# Designing a nanobody against PhnB

The target is the PhnB protein from Bacteroidales, or possibly one domain of it.

Target sequence: MKLTSYLIFNGQAEEAANFYADVLGGKIENLYRYDSMPAESGMPEIPDDFKQKVMHCCIIFPGGSMSAADTLPSDSRNFGNGGHMLTLACDSIAQTEEIYAKLCVGAQKIQCELSEAFFAKRYGEVLDRFGILWALMYEEA

Starting nanobody, numbered sequentially along the chain: QVQLQESGGGLVQAGGSLRLSCAVSGIEVDFNVMYWYRQAPGKQRELVAIIPNPITTFYADSAKGRFTISRDNTKNTVYLQMDNLKPEDTAVYYCNALSRNRHYWGQGTQVTVSS

Predicted complex (target, then binder):
Amino acid sequence: MKLTSYLIFNGQAEEAANFYADVLGGKIENLYRYDSMPAESGMPEIPDDFKQKVMHCCIIFPGGSMSAADTLPSDSRNFGNGGHMLTLACDSIAQTEEIYAKLCVGAQKIQCELSEAFFAKRYGEVLDRFGILWALMYEEA
Amino acid sequence: QVQLQESGGGLVQAGGSLRLSCAVSGIEVDFNVMYWYRQAPGKQRELVAIIPNPITTFYADSAKGRFTISRDNTKNTVYLQMDNLKPEDTAVYYCNALSRNRHYWGQGTQVTVSS
Repeated sequence: MKLTSYLIFNGQAEEAANFYADVLGGKIENLYRYDSMPAESGMPEIPDDFKQKVMHCCIIFPGGSMSAADTLPSDSRNFGNGGHMLTLACDSIAQTEEIYAKLCVGAQKIQCELSEAFFAKRYGEVLDRFGILWALMYEEA
Repeated sequence: QVQLQESGGGLVQAGGSLRLSCAVSGIEVDFNVMYWYRQAPGKQRELVAIIPNPITTFYADSAKGRFTISRDNTKNTVYLQMDNLKPEDTAVYYCNALSRNRHYWGQGTQVTVSS
């Protein structure tokens, strides 16, 4: 059994995927846009300004993977945080500091500055520039 | 190696229902774009449905309102629920996956709808 995250955006999925690939030292695989839908299908009309948006992609990095897509403009569902936070259990103080600093570039909010806590050698929380909430920590083994 | 195997086809009377299954190995269905196609005798293969991500599905006009594509990630399986079947739905149904810029096909399962 495996657990993974699928991140839903309203048009920023490619920019976000590139950002996370850089932050996590990974790469993007299986990136497909809405203009790649079969033309002969009689499929629902995709707005012209949305055809280049991400229908599906994967971000592969050391220790895991995530997926991302853009929802259609007609989708009225709320895909906000909903009380969820992605947690990175990092391998060193240096790695924790490096990743946290990258996630903080353009961040919407620094929820908890990266520092020592009673349960971890480093802990921090950031709401990044795409509205994804992260916790980063390092626990000495 | 990527493998797709369809099942659940058969003979059904018009107005009936069938559920097709596509068991997938070698890739994970939730990380790839999954499709159902069909091919009637003497016709070209045509798209029926797409499930490209967890929140979006698309259907050909001939399937819209009657068919539902879904997936079960714990079983690594894609489904096509077909309701209110018509004789025109008689075809071999194929599962397809798009992964790493390749399309992978199953062997197909026959659906026959009698009037």

Every structure and outcome here is a computed prediction, untested in the lab.

## CDR2 and its neighbours

The binder's Asn53, in CDR2, rests against target Tyr6 and Ala69 and hydrogen-bonds to the backbone of target Met55. Is N53E likely to hurt the interaction?

Yes, it is predicted to hurt. The variant has no reliably placed pose, so its contacts are unknown. A longer, charged side chain that cannot donate a hydrogen bond may fit poorly here. The starting design remains the parent sequence, the best so far and the base for the next round.

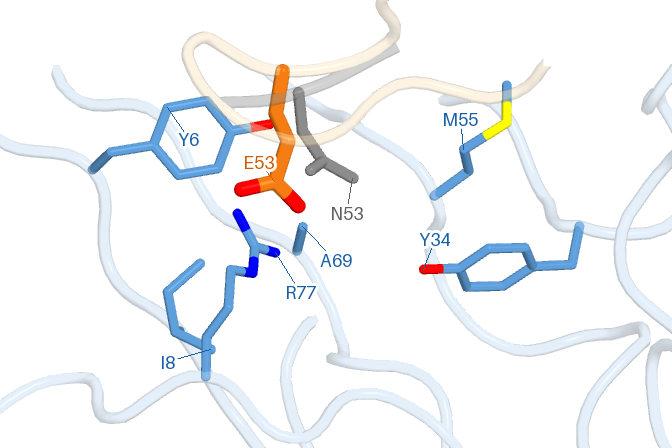
N53E near target Tyr6, Met55 and Ala69, with the old side chain gray, the new one orange and target residues blue. Only one of the repeated predictions is pictured each time, with dashes for its possible hydrogen bonds; some don't hold up in repeat predictions, and the text doesn't count them.

Binder Asp30 grazes target Thr4, Tyr6 and His56, while binder Tyr59 skims target Gly42, Met43 and Pro44. What happens to affinity when D30Q and Y59H are introduced?

Predicted affinity falls, and both changes are dropped. No convincing binding arrangement emerges, and such faint original contacts do not explain why.

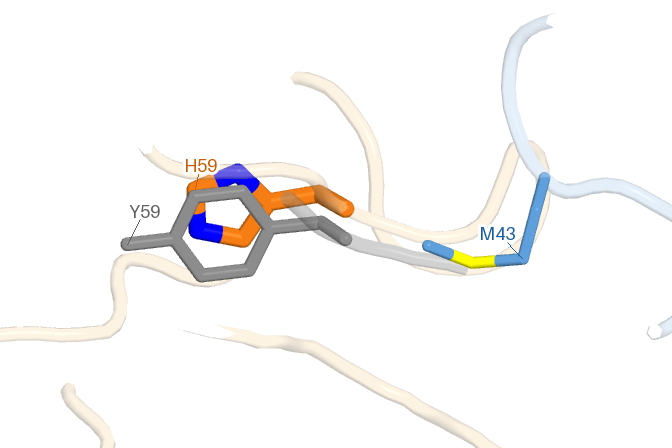
Y59H beside target Met43.

Binder Thr56 only just reaches target Tyr34 and Leu72. Does the T56M variant bind more tightly or more loosely than the parent sequence?

More tightly, by prediction, so T56M is carried forward. Met56 settles against both residues, although binder Phe58 gives up its contact with target Tyr34. The longer, flexible side chain probably covers a hydrophobic patch that threonine is too short to use.

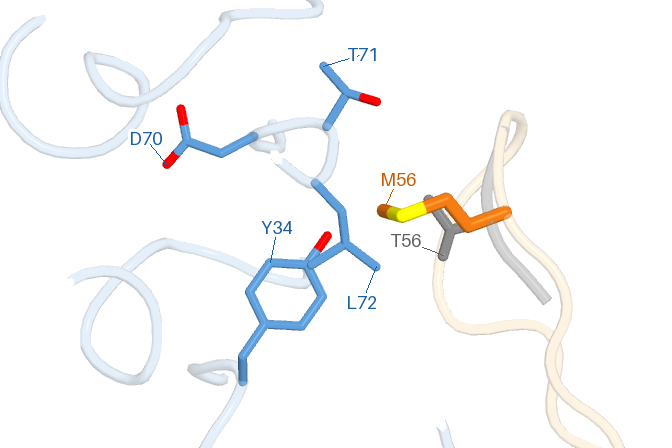
T56M with target Tyr34, Asp70, Thr71 and Leu72.

## Around target His56, Ile8 and Met43

Binder Phe31 lies against target Thr4 and Cys58, with a backbone hydrogen bond to His56. Binder Val33 contacts target Tyr32, Met55 and His56, binder Pro52 sits on that same Met55, and binder Ser99 brushes target Asn30 and Tyr32. Do F31Q, V33P, P52V and S99Q together strengthen the binder's hold?

Yes, modelled binding strengthens, and all four join the parent sequence. Gln31 meets target Asn30 and Cys58 and hydrogen-bonds to His56 through its side chain. Pro33 keeps target Tyr32, Val52 keeps Met55, and Gln99 stays peripheral.

Binder Asn32 and the Leu98 backbone gain hydrogen bonds to target Tyr32. Meanwhile, binder Glu28 loses its salt bridge to target Lys2, and binder Arg100 loses its links to target Glu29 and Asn30. The new hydrogen bonds may outweigh those losses, but no single change can take the credit.

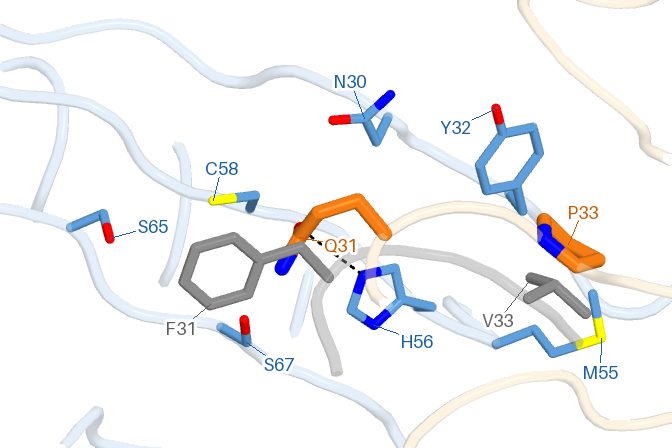
F31Q and V33P among target Asn30, Tyr32, Met55, His56 and Cys58.

Binder Pro54 leans on target Tyr6. Its neighbour Ile55 nestles against target Ile8 and Phe79 and makes a backbone hydrogen bond to Arg77. Weaker or stronger: the binder with P54V and I55A?

Weaker, the prediction says, so the parent sequence stands. Val54 still meets Tyr6 and Ala55 keeps the backbone bond, but the Ile8 and Phe79 contacts vanish. Alanine is probably too small, though losing proline's rigidity could also matter.

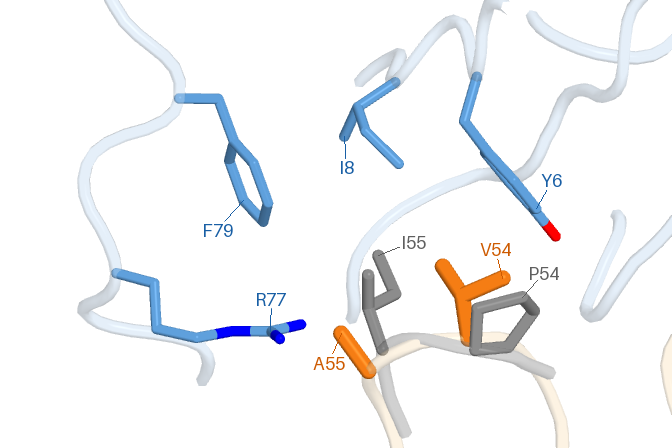
P54V and I55A with target Tyr6, Ile8, Arg77 and Phe79.

Binder Gln31 engages target Asn30, His56 and Cys58, and binder Phe58 sits among target Met37, Met43, Pro44 and Leu72. Does the variant with Q31Y and F58L represent an improvement in binding?

No, it is a large predicted regression and is discarded. The binder can no longer be placed with confidence. Tyrosine may crowd the site around His56, and leucine may underfill the hydrophobic patch, but this round cannot separate the two.

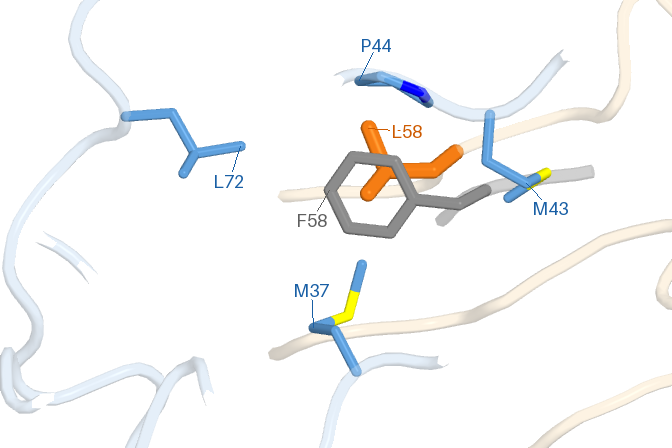
F58L among target Met37, Met43, Pro44 and Leu72.

Binder Ile55 still touches target Ile8 and Phe79, with its backbone bonded to Arg77. Is I55Q alone likely to hurt the interaction?

Yes, it is expected to, and isoleucine stays. Gln55 preserves only the backbone bond. Elsewhere, hydrogen bonds from binder Gln31 to target His56 and from binder Asn32 to target Asn30 disappear. Glutamine has ample length, so its polar tip is the likely mismatch with this greasy surface.

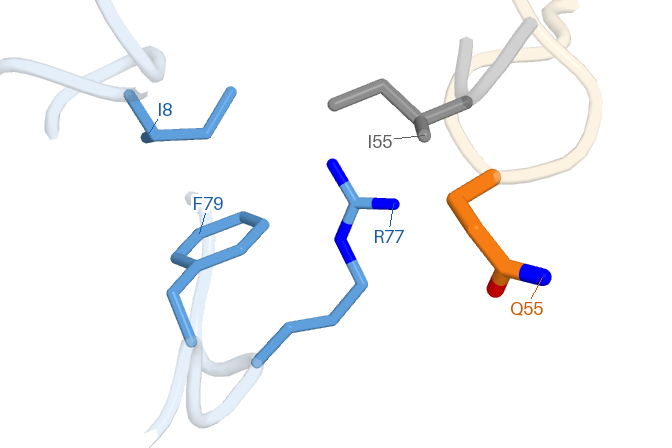
I55Q near target Ile8, Arg77 and Phe79.

Binder Asp30 makes glancing contact with target His56, and binder Val52 rests on target Met55. What happens to affinity with D30E and V52P?

Computed affinity rises, and both changes are kept, restoring the original proline. Glu30 and Pro52 touch what their predecessors did, so the differences lie elsewhere. Binder Pro54 gains target His56, binder Ile55 trades target Phe79 for Tyr6, and binder Asn53 leaves Tyr6. The backbone of binder Leu47 also bonds to target Glu40. Proline may set CDR2 in a better shape, though Glu30 could contribute too.

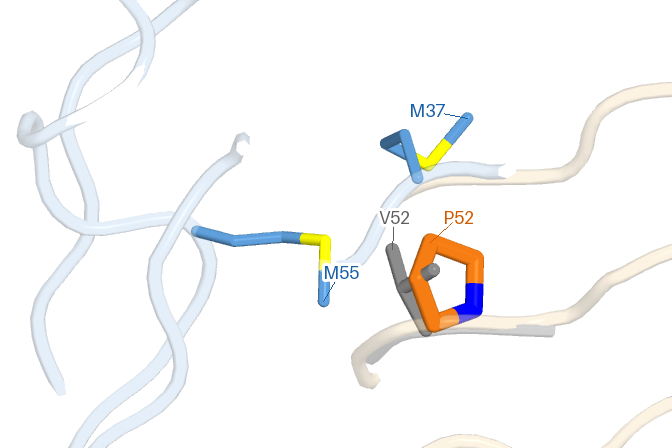
V52P beside target Met37 and Met55.

## Target Tyr32 and the Pro38 loop

Binder Tyr35 lies against target Pro38, and binder Arg100 makes a backbone hydrogen bond to target Tyr32. With Y35F and R100K, does the nanobody bind more tightly or more loosely?

More tightly in the model, making this the new parent sequence. Both contacts persist, while the bond from binder Leu47 to target Glu40 goes. A ring needs no hydroxyl to lie against proline, and a backbone bond needs no arginine. That could explain tolerance, but the contacts do not explain the gain.

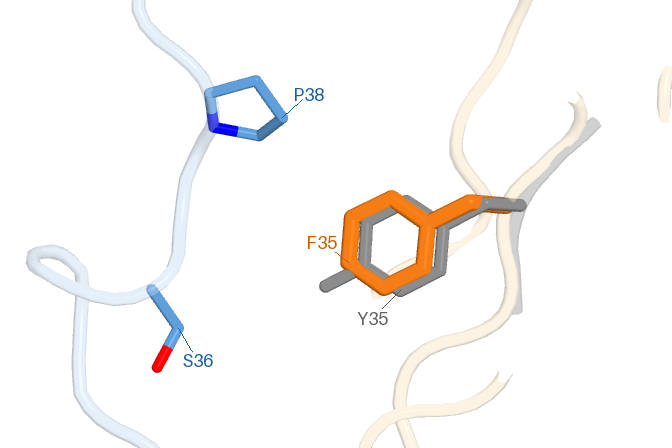
Y35F next to target Ser36 and Pro38.

Binder Pro33 now touches target Tyr32 and Met55. Binder Phe35 and Pro52 cover target Pro38 and Met55 respectively, and the backbone of binder Lys100 bonds to Tyr32. Do P33D, F35I, P52Y and K100L strengthen the hold?

No, predicted binding gets far weaker, and none is kept. There is no trustworthy pose to inspect. Plausible causes include placing a charge against nonpolar neighbours, removing two loop-stiffening prolines, and forcing a large ring into a small space.

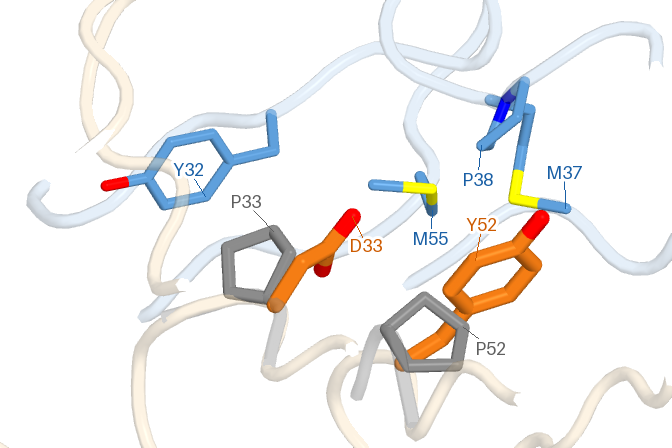
P52Y and P33D laid onto the parent sequence's pose, with target Tyr32, Met37, Pro38 and Met55.

Binder Ile50 is tucked against target Met37, Pro38 and Met43. Weaker or stronger: the binder with I50L?

Neither: predicted binding is about the same, and Ile50 stays. Leucine reaches the same residues, suggesting that this patch accepts either branching pattern.

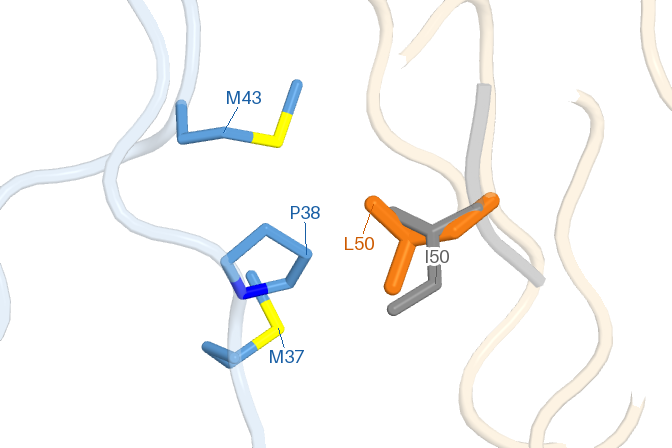
I50L with target Met37, Pro38 and Met43.

## Along CDR2 and across to CDR1 and CDR3

Binder Asn53 hydrogen-bonds to the backbone of target Met55 and touches His56. Binder Ile55 contacts target Tyr6 and Ile8, alongside its backbone bond to Arg77. Do N53D and I55L represent an improvement?

No, the prediction is a regression, and both are set aside. Asp53 keeps His56 but loses the Met55 bond, Leu55 keeps Tyr6 and Arg77 but loses Ile8, and binder Phe58 slips off target Leu72. Like glutamate earlier, aspartate lacks asparagine's hydrogen-bond donor. That is a plausible cause, though leucine's shape may share the blame.

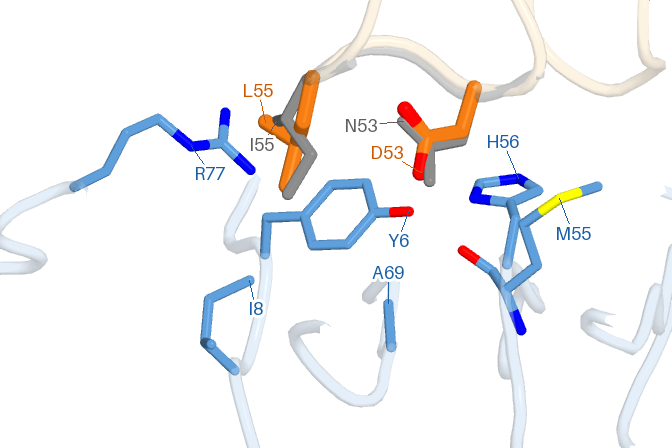
N53D and I55L among target Tyr6, Ile8, Met55, His56 and Arg77.

Binder Tyr59 sits at the fringe of target Gly42 and Met43. Is Y59L likely to hurt the interaction?

No, the modelled interaction stays about the same, and the parent sequence keeps tyrosine. Leu59 is just as peripheral, so the ring probably adds little. Binder Phe58 again loses target Leu72, which suggests that this loss alone costs little.

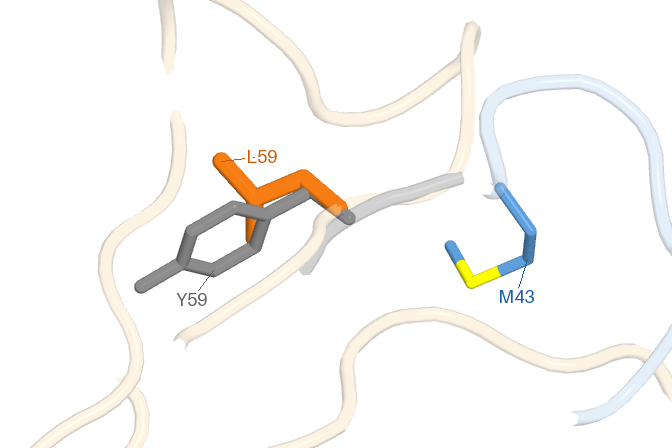
Y59L beside target Met43.

Binder Gln31 touches target Asn30 and Cys58 and bonds to His56, while binder Ile50 covers target Met37, Pro38 and Met43. What happens to affinity when Q31N and I50T are introduced?

Predicted affinity holds roughly steady, and neither is adopted. Asn31 loses Cys58 but retains Asn30 and the His56 bond, while Thr50 merely grazes the two methionines. The amide may matter more than length at position 31, and close packing at position 50 appears dispensable, unless the changes offset each other.

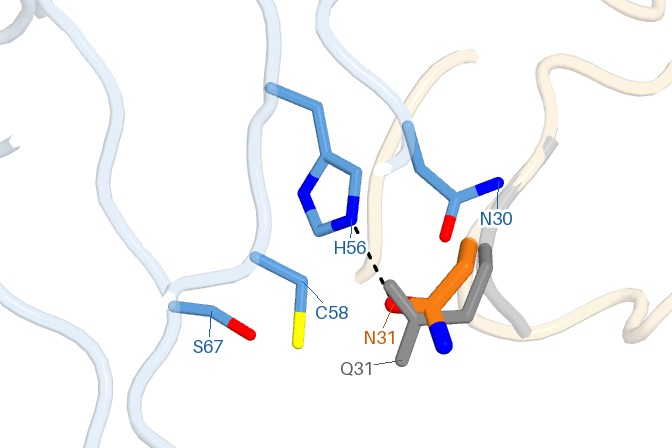
Q31N with target Asn30, His56, Cys58 and Ser67.

In CDR3, binder Leu98 presses against target Tyr32 and hydrogen-bonds to it through the backbone. Does the L98I variant bind more tightly or more loosely?

More loosely, by prediction, so leucine stays. Ile98 keeps the hydrogen bond but loses the packing, and binder Lys100 loses its own backbone bond to Tyr32. Branching closer to the backbone probably nudges the loop out of position.

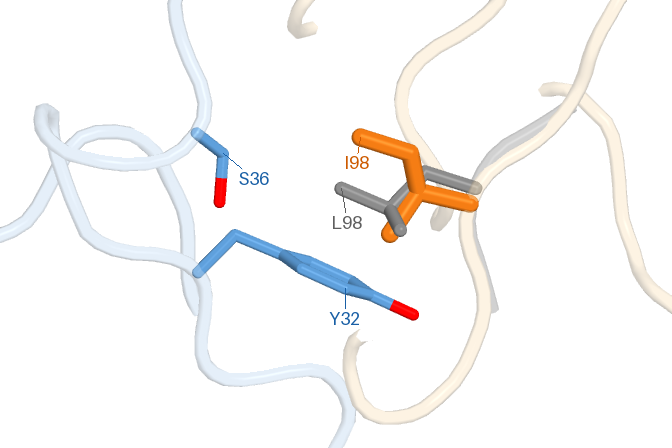
L98I near target Tyr32 and Ser36.

## The whole interface

The best design carries D30E, F31Q, V33P, Y35F, T56M, S99Q and R100K, and is predicted to bind far better than the start. Its confidently modelled interface also includes a salt bridge from binder Glu30 to target Lys2, and hydrogen bonds from framework Asp61 and Lys64 to target Ser41 and Gly42.

Its sequence: QVQLQESGGGLVQAGGSLRLSCAVSGIEVEQNPMFWYRQAPGKQRELVAIIPNPIMTFYADSAKGRFTISRDNTKNTVYLQMDNLKPEDTAVYYCNALQKNRHYWGQGTQVTVSS

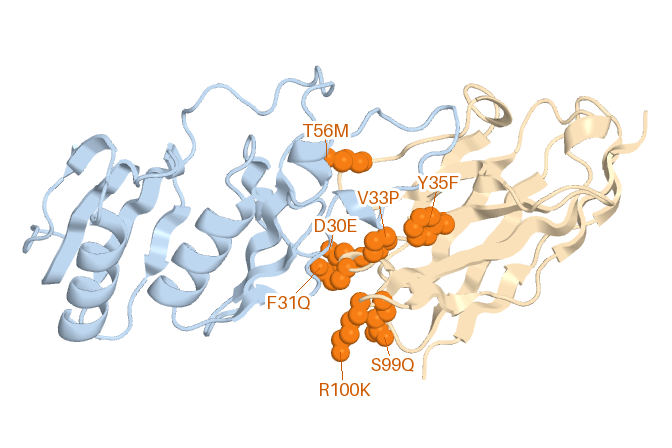
The final complex, with the target pale blue, the binder pale orange and side chains that differ from the start as orange spheres.

The predictions favor a binder with a largely hydrophobic CDR2: methionine at 56 reaching target Tyr34, isoleucine at 55 against target Tyr6 and Ile8, and probably an aromatic ring at 58 beside target Met37 and Met43. In CDR3, they favor leucine at 98 against target Tyr32. Single changes support the choices at 55, 56 and 98.

They also favor neutral amides at binder positions 53 and 31, bonding to the target's Met55 backbone and His56 respectively. Prolines at 33 and 52 and phenylalanine at 35 belong to favored combinations, although their separate effects are unknown. Positions 50 and 59 look more forgiving.

The predictions argue against acidic side chains at 53, small or polar ones at 55, and isoleucine at 98. The steepest predicted losses come from combinations that replace a contacting aromatic ring at 35 or 58 while adding bulk or charge near target Met55 and His56.